A nanobody against an ABM domain-containing protein

The starting design is a nanobody that sits with all three of its binding loops against an ABM domain-containing protein from Pseudomonadaceae. Every structure and binding effect described here is computed, and none has been measured.

The target sequence: MQYAEEIHTAIRFAFDPERRQALLEGLAPRLAACLASHQGLLESSLEVGTDGDWLVQRSRWRSPQAAHQALGDGSCGAQLLGEAIWRYGARSVWFE

The starting nanobody: DVQLVESGGGVVQPGGSLRLSCVASGYTFVIYIMGWYRQAPGKEREKVAHIDPRGDTDYADSAKGRFTISRDESKNTVYLQMNSLRPEDTAAYYCRAYRNVFNYDYWGQGTLVTVSS

This is the structural model for those sequences.
């Protein structure tokens, strides 16, 4: 493609409040490091729910392909989204 | 890659119940929309039910009130509870996994449900 079409992703993690610390201290740094390892990441931030039961990872990508490389099946991102459930105890992970 | 293995099909009398299971492989199950489809002999494949990662469900009219889709993230499994079965529910039932982002779409090989006396 001769020009990059920037896209945004928003990934919502929902969880019971007792899991908040595990997600913030365990999952979030690993996800940030994974996303940052991709040259196509332009911006990323973590929004933390004030009621203690959700997080949203918001990212801006250089292109849909860049997002796919970081978050498609087989990537470190997809693996970490799975770990959010079985390792860190989130109830759900969803792309908004 | 996602692999889907259905089970729980069989022969049941009208008015009976069956519970279908679909076990998905890999970490990525949790981000997939899961669904059940069915195909009777000589007919087109049709949606029965979908459930997304948030637990939101959607049913075909023919399934509402009789069938319930659910998912268990800890077992990488989606279920279809089928109650009040009728002969017209006889079909091969297929599990489907697809994502709302990126172009991933997988199907199981199917499990046969026969409703007859």
């Amino acid at each position: 493609m001769q020009y990059a079409e920037e896209i945004h992703t928003a990934i919502r993690f929902a969880f019971d409040p007792e899991r908040r610390q595990a997600l913030l201290e365990g999952l979030a740094p690993r996800l940030a490091a994974c996303l940052a390892s991709h040259q196509g990441l332009l911006e990323s931030s973590l929004e933390v729910g004030t009621d203690g039961d959700w997080l949203v990872q918001r990212s801006r990508w250089r292109s849909p392909q860049a997002a796919h490389q970081a978050l498609g099946d087989g990537s470190c991102g997809a693996q970490l989204l799975g770990e959010a459930i079985w390792r860190y105890g989130a109830r759900s992970v969803w792309f908004e | 890659d996602v692999q889907l293995v259905e089970s729980g099909g069989g022969v049941v009398q009208p008015g009976g119940s069956l519970r279908l299971s679909c076990v998905a492989s890999g970490y990525t199950f949790v981000i997939y929309i899961m669904g059940w489809y069915r195909q009777a002999p000589g007919k087109e494949r049709e949606k029965v039910a979908h459930i997304d990662p948030r637990g939101d469900t959607d049913y075909a009219d023919s399934a509402k009130g009789r069938f319930t889709i659910s998912r268990d993230e800890s077992k990488n499994t989606v279920y279809l509870q089928m109650n009040s079965l009728r002969p017209e529910d006889t079909a091969a039932y297929y599990c489907r996994a697809y994502r709302n982002v990126f172009n991933y779409d997988y199907w199981g090989q199917g499990t046969l449900v026969t409703v007859s006396s």

Numbering runs sequentially along each chain, without an antibody scheme. The binder's CDR1 lies along the target helix bearing Ala78, Leu81 and Ile85. CDR2 rests on Trp94, in a target strand. CDR3 reaches from the target's Phe95 to its helix at Ala67, His68 and Leu71, and on to the loop at Gly72 and Asp73.

Each trial makes two swaps in the best design so far, the baseline. Swapped residues are always the binder's, and the residues they touch are the target's.

Trial 1 combines Tyr27Thr in CDR1 with Pro53Glu in CDR2. The tyrosine lies against Gln79 and Trp86, and the proline against Trp94. By the model, this variant is far less likely to bind. It has no reliable placement, so its contacts cannot be read. Trading a rigid, nonpolar proline for a charge beside the tryptophan is one plausible cost.

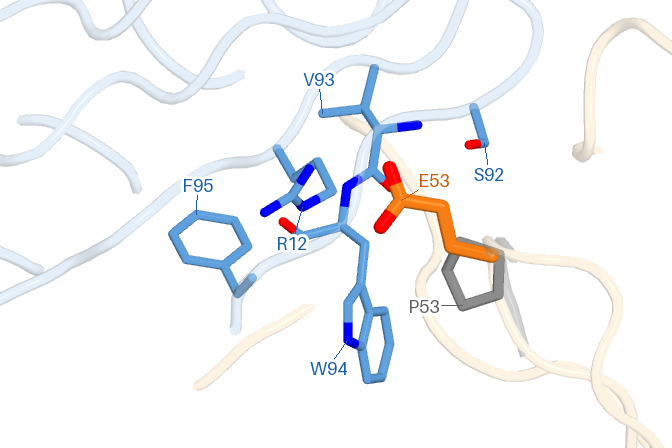
Pro53Glu near the target's Trp94, with the variant laid onto the earlier pose (old side chain gray, new one orange, target residues blue). Throughout, dashed lines are the polar contacts of just the one model drawn; the text goes by what most predictions agree on, which may be fewer bonds.

Trial 2 makes Ile31Thr and Asp58Asn. Ile31 touches Leu81 and Val93, while Asp58, in CDR2, has no lasting contact. The model finds binding more likely, and both swaps enter the baseline. Thr31 keeps both partners and adds Phe95, and Asn58 stays clear. Elsewhere, the binder's Arg99 gives up its salt bridge to Asp73, which the binder's Tyr106 now hydrogen-bonds. The smaller threonine may let CDR1 settle differently, though the lost charge at 58 could also matter.

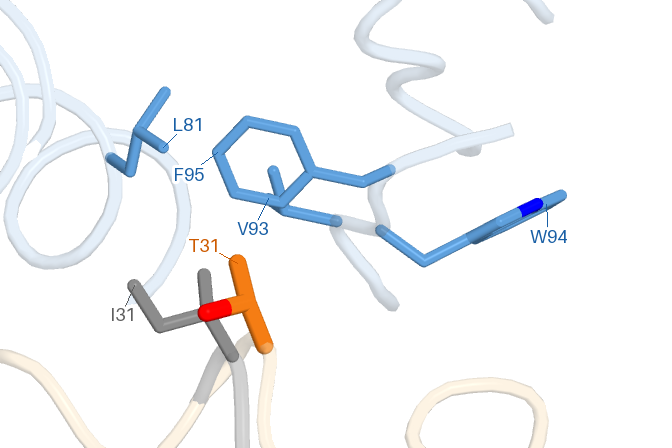
Ile31Thr beside the target's Leu81, Val93 and Phe95.

Trial 3 tries Tyr27Phe and Phe102Tyr. Tyr27 now has no steady partner, whereas Phe102, in CDR3, nestles among Ala67, His68, Leu71 and Gly72. Predicted binding becomes much less likely. Phe27 only grazes Asp73, and Tyr102 leaves Leu71 and Gly72 for Ile7 and Pro64. The added hydroxyl may suit the original, largely nonpolar site poorly.

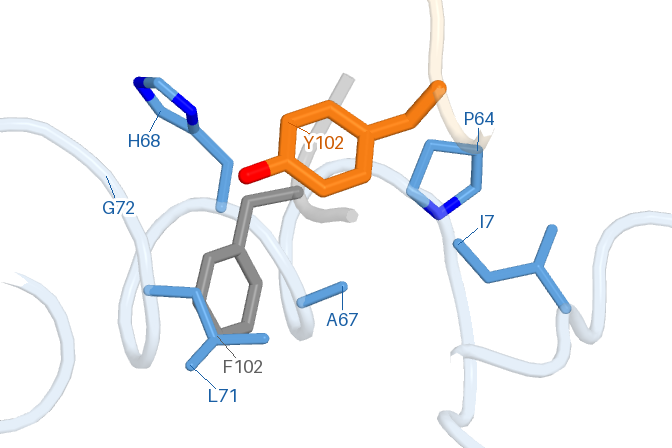
Phe102Tyr near the target's Ile7, Pro64, His68 and Leu71, with the old binder laid onto the new pose.

In trial 4 the swaps are Thr28Ile and Val101Asp. Thr28 brushes Ala78, and Val101 leans on Phe95. The model rates the pair far less likely to bind. Ile28 finds no steady contact, while Asp101 remains on Phe95. A carboxylate against an aromatic ring probably sheds water without gaining a polar partner.

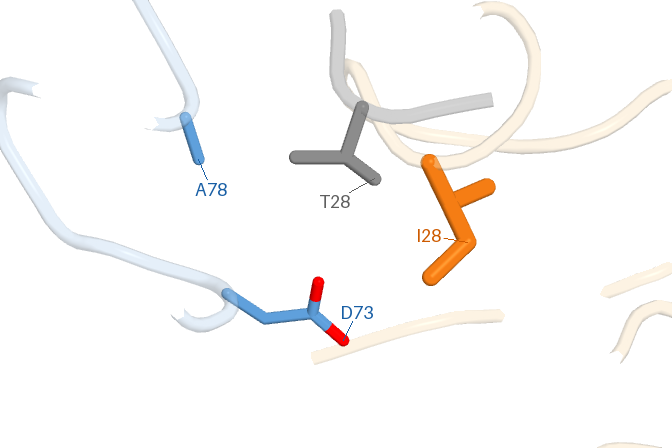
Thr28Ile near the target's Asp73 and Ala78.

Trial 5 changes two neighbours, with Val30Tyr and Thr31Asn. The valine touches Gly82 and Ile85, and the threonine Leu81, Val93 and Phe95. The computed chance of binding falls steeply, and no dependable pose emerges. A bulky ring may crowd the helix, and an amide may suit this greasy patch badly.

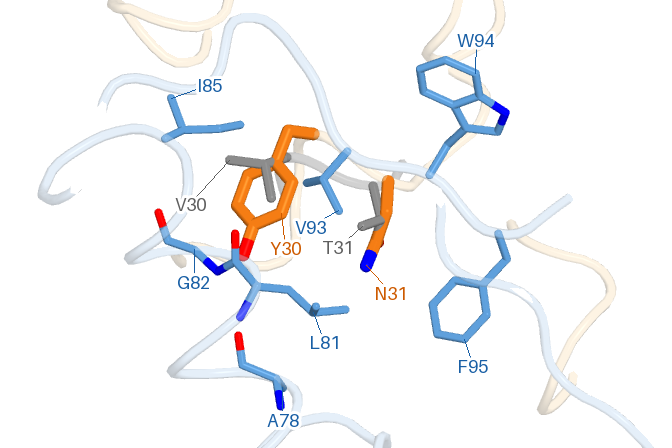
Val30Tyr and Thr31Asn by the target's Leu81, Gly82, Ile85 and Val93.

Trial 6 pairs Thr31Ile, a return to the starting residue, with Arg54Leu. Thr31 has its three nonpolar partners, and Arg54 lies on Trp94. This design is much less likely to bind, by the model. Ile31 loses Phe95, and the salt bridge from the binder's Arg99 to Asp73 returns. Leu54 still touches Trp94, but cannot stack a positive charge on the ring as arginine can. Either change could be responsible.

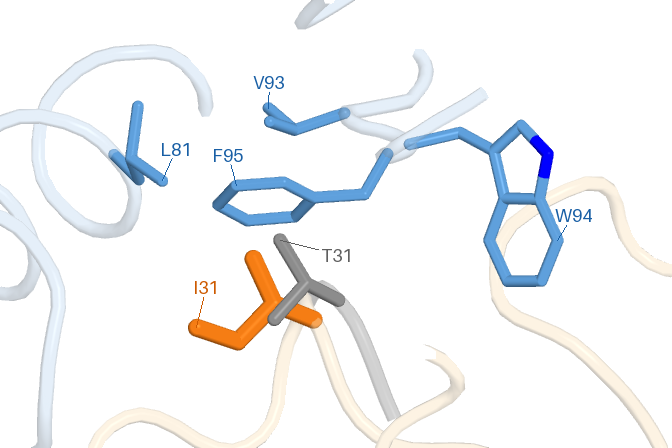
Thr31Ile among the target's Leu81, Val93 and Phe95.

Trial 7 brings Thr28Asn and Arg54Tyr, replacing a light touch on Ala78 and the arginine on Trp94. The model makes binding far less likely. Yet Asn28 gains a hydrogen bond to the Ala78 backbone, and Tyr54 stays on Trp94. The contacts alone do not explain the drop.

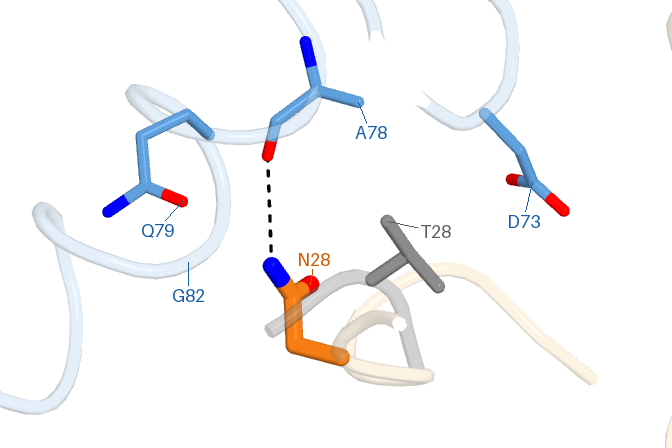
Thr28Asn near the target's Ala78 and Gln79.

Trial 8 tests Val101Phe and Tyr106Arg in CDR3. Val101 rests on Phe95, and Tyr106 hydrogen-bonds to Asp73. The variant is predicted to be less likely to bind. Phe101 spreads onto Ile7 and Thr9 as well as Phe95, but Arg106 makes no steady contact, despite a charge that complements Asp73. The lost bond may outweigh the extra packing.

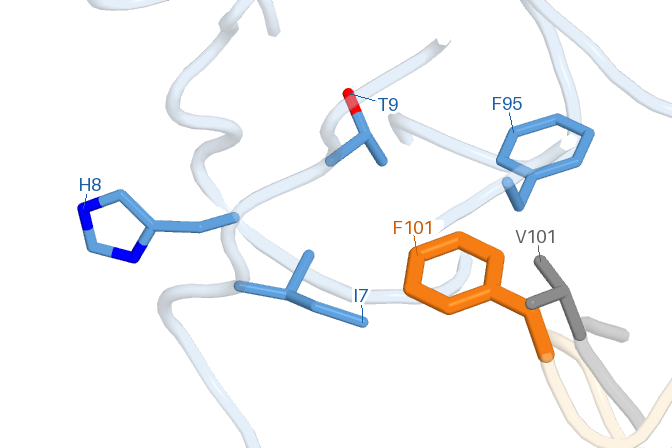
Val101Phe beside the target's Ile7, Thr9 and Phe95.

For trial 9, Thr28Ser accompanies Phe102Tyr. Thr28 skims Ala78, and Phe102 occupies its site by His68 and Leu71. Binding is much less likely in the model. Ser28 just reaches Gly82. Tyr102 keeps only Ala67 of the old partners and turns to Ile7 and Phe95, while the binder's Tyr104 lets go of Asp73. A displaced CDR3 may be the cost.

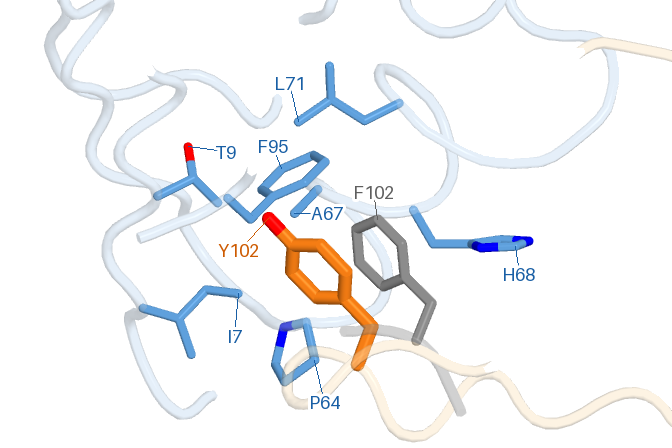
Phe102Tyr among the target's Ile7, Ala67, His68 and Phe95.

Trial 10 makes Tyr98Glu and Arg99Gln in CDR3. Tyr98 has no regular partner, and Arg99 lies against Phe95. The pair is more likely to bind, by the model, and is carried forward. Glu98 makes no steady contact either, and Gln99 keeps Phe95. The binder's Val30 gains Leu81, and its framework residue Glu73 meets Ile85. Perhaps a neutral side chain suits Phe95 better, but the contacts offer no clear cause.

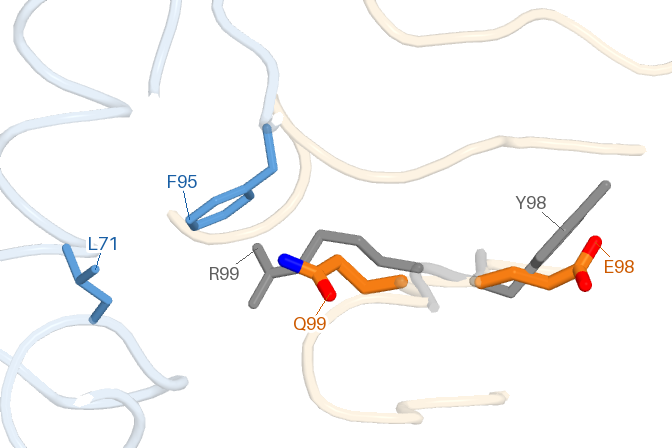
Arg99Gln and Tyr98Glu, with the target's Leu71 and Phe95.

Trial 11 combines Tyr27Glu with Val30Ile. Tyr27 is without a steady contact, and Val30 touches Leu81, Gly82 and Ile85. The modelled likelihood of binding drops sharply. Glu27 forms backbone-mediated hydrogen bonds with Asp73 and Gly74, but brings its negative charge close to Asp73, where repulsion is likely. Ile30 exchanges Gly82 for Val93.

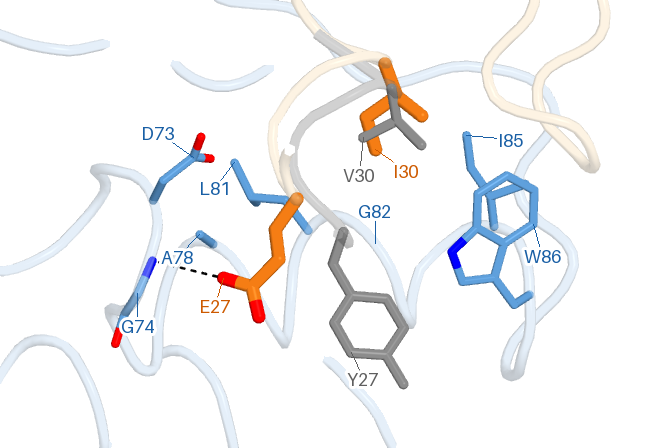
Val30Ile and Tyr27Glu near the target's Asp73, Gly74, Leu81 and Ile85.

Trial 12 introduces Arg54Gln and Tyr104Trp. Arg54 lies on Trp94, while Tyr104 both touches and hydrogen-bonds to His68 and Asp73, the latter through that residue's backbone. The model judges this variant less likely to bind. Gln54 stays on Trp94, and Trp104 meets His68 and Gly72 without those bonds. The binder's Tyr32 also loses its bond to Asp73, and its Phe102 loses His68, so the larger ring may be disturbing its neighbours.

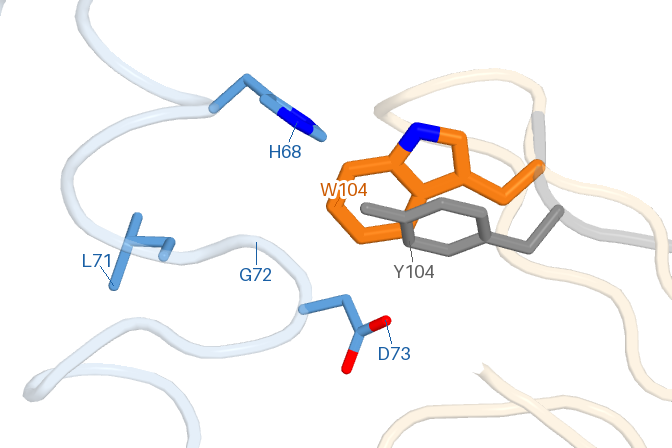
Tyr104Trp beside the target's His68, Gly72 and Asp73.

In trial 13, Phe102Tyr joins Tyr104Arg. Both old rings touch His68, with Phe102 extending to Ala67, Leu71 and Gly72, and Tyr104 to Asp73. Binding comes out far less likely in the prediction. Tyr102 loses Ala67, and Arg104 bonds to His68 but misses Asp73. Tyrosine at 102 has now accompanied a large drop with three different companions, which casts suspicion on its hydroxyl.

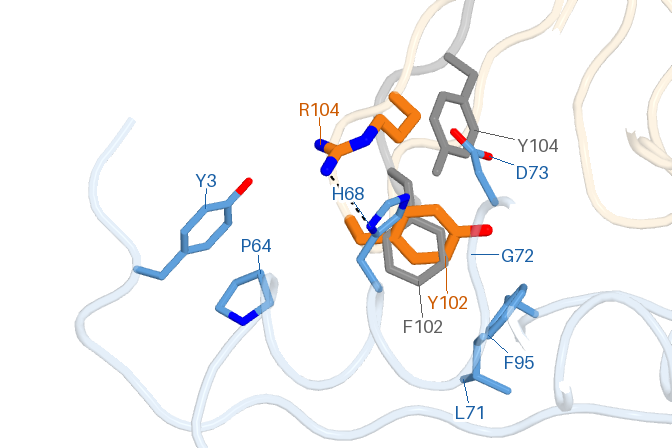
Phe102Tyr and Tyr104Arg around the target's His68, Leu71 and Asp73.

Trial 14 tries Val30Thr and Tyr32Lys. Val30 sits on Leu81, Gly82 and Ile85, and Tyr32 hydrogen-bonds to Asp73. By the model, the result is less likely to bind. Thr30 trades Leu81 for Val93, and Lys32 forms a salt bridge with Asp73. An exposed ion pair may earn little, and a hydroxyl at 30 may be unwelcome on the nonpolar helix face.

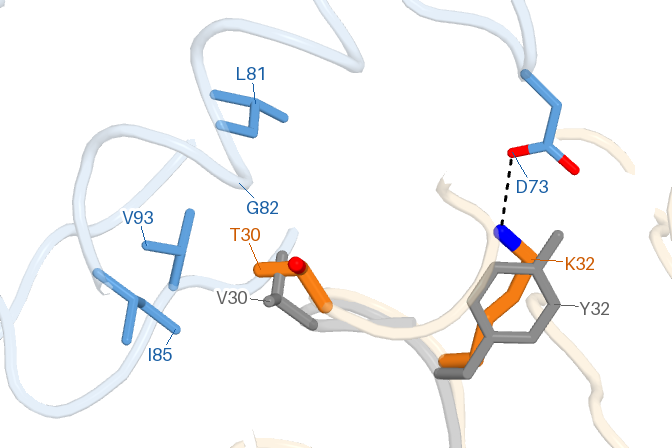
Val30Thr and Tyr32Lys with the target's Asp73, Ile85 and Val93.

Trial 15 makes Tyr27Val and Tyr104Asn. Tyr27 has no steady partner, whereas Tyr104 holds His68 and Asp73 through packing and hydrogen bonds. The model finds this design more likely to bind, and it becomes the baseline. Each new side chain only grazes Asp73. However, the binder's Thr28 now bonds to Asp73 through its backbone, and its Val30 shifts from Leu81 and Gly82 to Val93. Removing two large rings may let CDR1 reseat, though neither swap can take the credit alone.

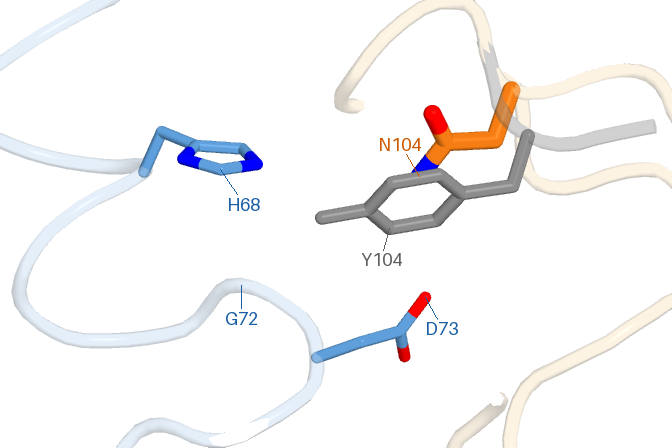
Tyr104Asn near the target's His68, Gly72 and Asp73.

Trial 16 pairs Arg54Lys with Phe102His. The arginine rests on Trp94, and the phenylalanine on Ala67, His68, Leu71 and Gly72. The predicted chance of binding is much lower. Lys54 keeps Trp94, and His102 gains a hydrogen bond to His68 but loses Ala67. The binder's Thr28 comes away from Asp73 and Ala78. Lysine lacks arginine's flat stacking group and histidine is more polar than phenylalanine, so either may fit less well.

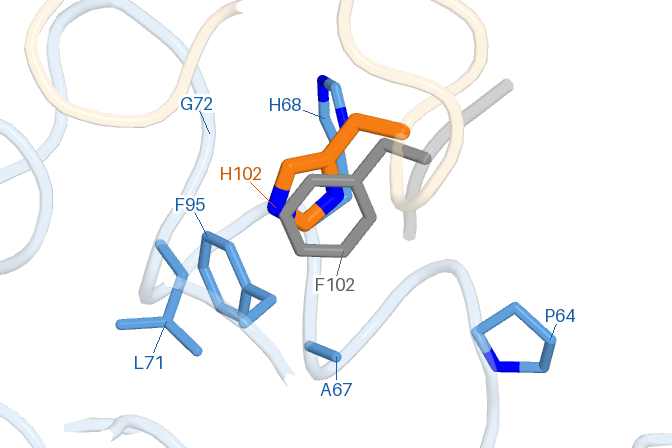
Phe102His among the target's Ala67, His68, Leu71 and Gly72.

Trial 17 tests Thr28Ile and Tyr32Arg. Thr28 now touches Ala78 and bonds to Asp73 through both backbone and side chain, while Tyr32 bonds to Asp73 and lies against it. This variant is far less likely to bind, according to the model. Ile28 keeps the backbone bond and touches both residues, but has no hydroxyl. Arg32 forms a salt bridge with Asp73, which apparently cannot make up for two lost hydroxyl bonds.

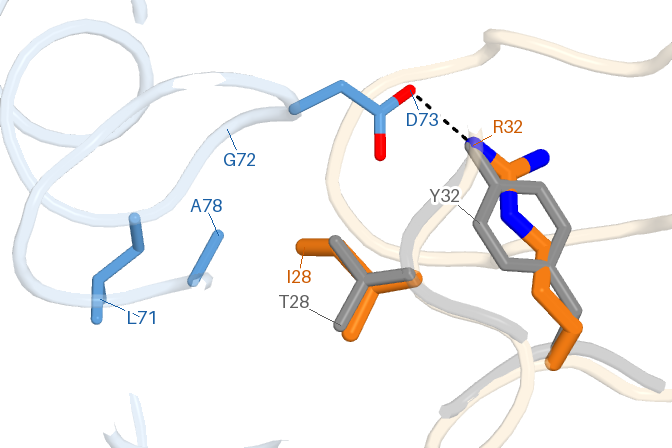
Thr28Ile and Tyr32Arg around the target's Asp73 and Ala78.

Trial 18 restores a ring with Val27Tyr and adds Val30Ser. Val27 brushes Asp73, and Val30 presses on Ile85 and Val93. In the model, binding becomes much less likely. Tyr27 lies against Asp73, the binder's Thr28 loses its backbone bond there, and Ser30 hardly reaches either of valine's partners. Crowding at 27 and a gap at 30 could both contribute.

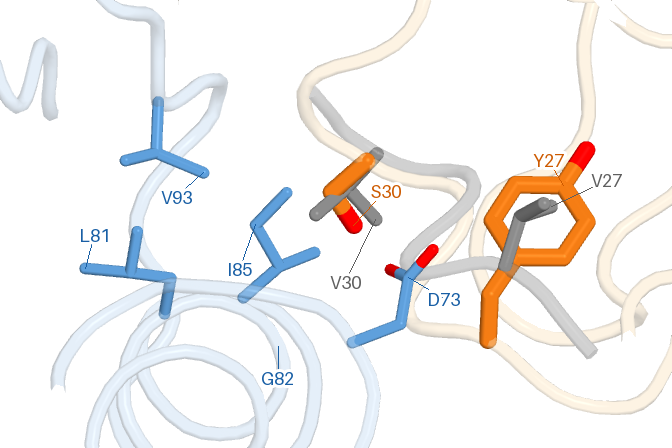
Val30Ser and Val27Tyr with the target's Asp73, Ile85 and Val93.

Trial 19 combines Thr28Val with Arg54Leu. Thr28 has its two bonds to Asp73 and its contact with Ala78, and Arg54 lies on Trp94. The model rates the variant far less likely to bind. Val28 retains Ala78 and the backbone bond, and Leu54 retains Trp94. Valine matches threonine's shape, so the missing hydroxyl is a natural suspect, as is the missing arginine.

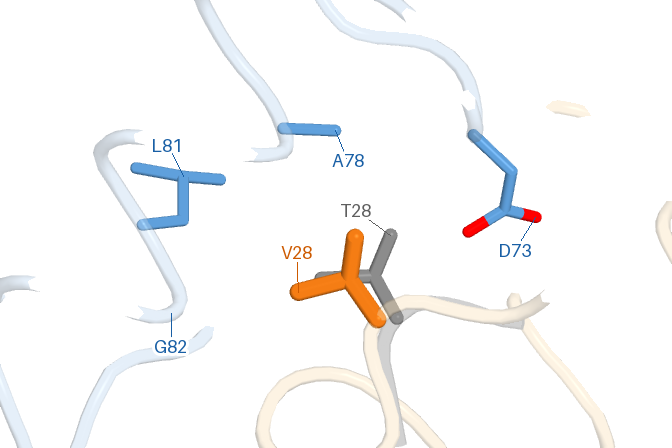
Thr28Val beside the target's Asp73 and Ala78.

The best design overall is the baseline from trial 15, carrying Tyr27Val, Ile31Thr, Asp58Asn, Tyr98Glu, Arg99Gln and Tyr104Asn. By the model, it is far more likely to bind than the start, and its interface is predicted with confidence.

Its sequence: DVQLVESGGGVVQPGGSLRLSCVASGVTFVTYIMGWYRQAPGKEREKVAHIDPRGDTNYADSAKGRFTISRDESKNTVYLQMNSLRPEDTAAYYCRAEQNVFNNDYWGQGTLVTVSS

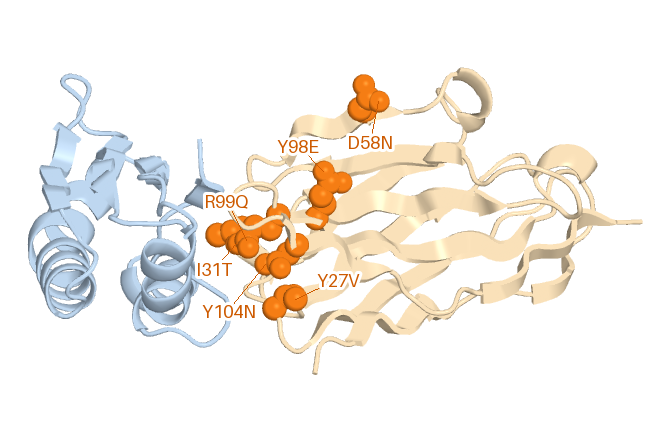
The whole final complex, with the target pale blue, the binder pale orange and side chains that differ from the start as orange spheres.

Because swaps always come in pairs, what this target wants has to be inferred from patterns. At the target's Asp73, the predictions favor neutral hydroxyl donors, the binder's Thr28 and Tyr32, over salt bridges. Against the nonpolar patch of Leu81, Ile85, Val93 and Phe95, they favor compact, branched side chains: Val30, Thr31 and Val101. The target's Trp94 appears best served by Pro53 and Arg54, and the site formed by Ala67, His68, Leu71 and Gly72 by the plain ring of Phe102. At the edge of the interface, the smaller Val27 and Asn104 are favored together over two tyrosines.

The predictions count against negative charge near the target's Asp73 or on its aromatic rings, polar rings at binder position 102, and any of the replacements tried for Thr28, Val30 or Arg54. An added hydrogen bond or salt bridge often accompanies a poorer prediction here, so the model favors designs that keep these central residues well seated.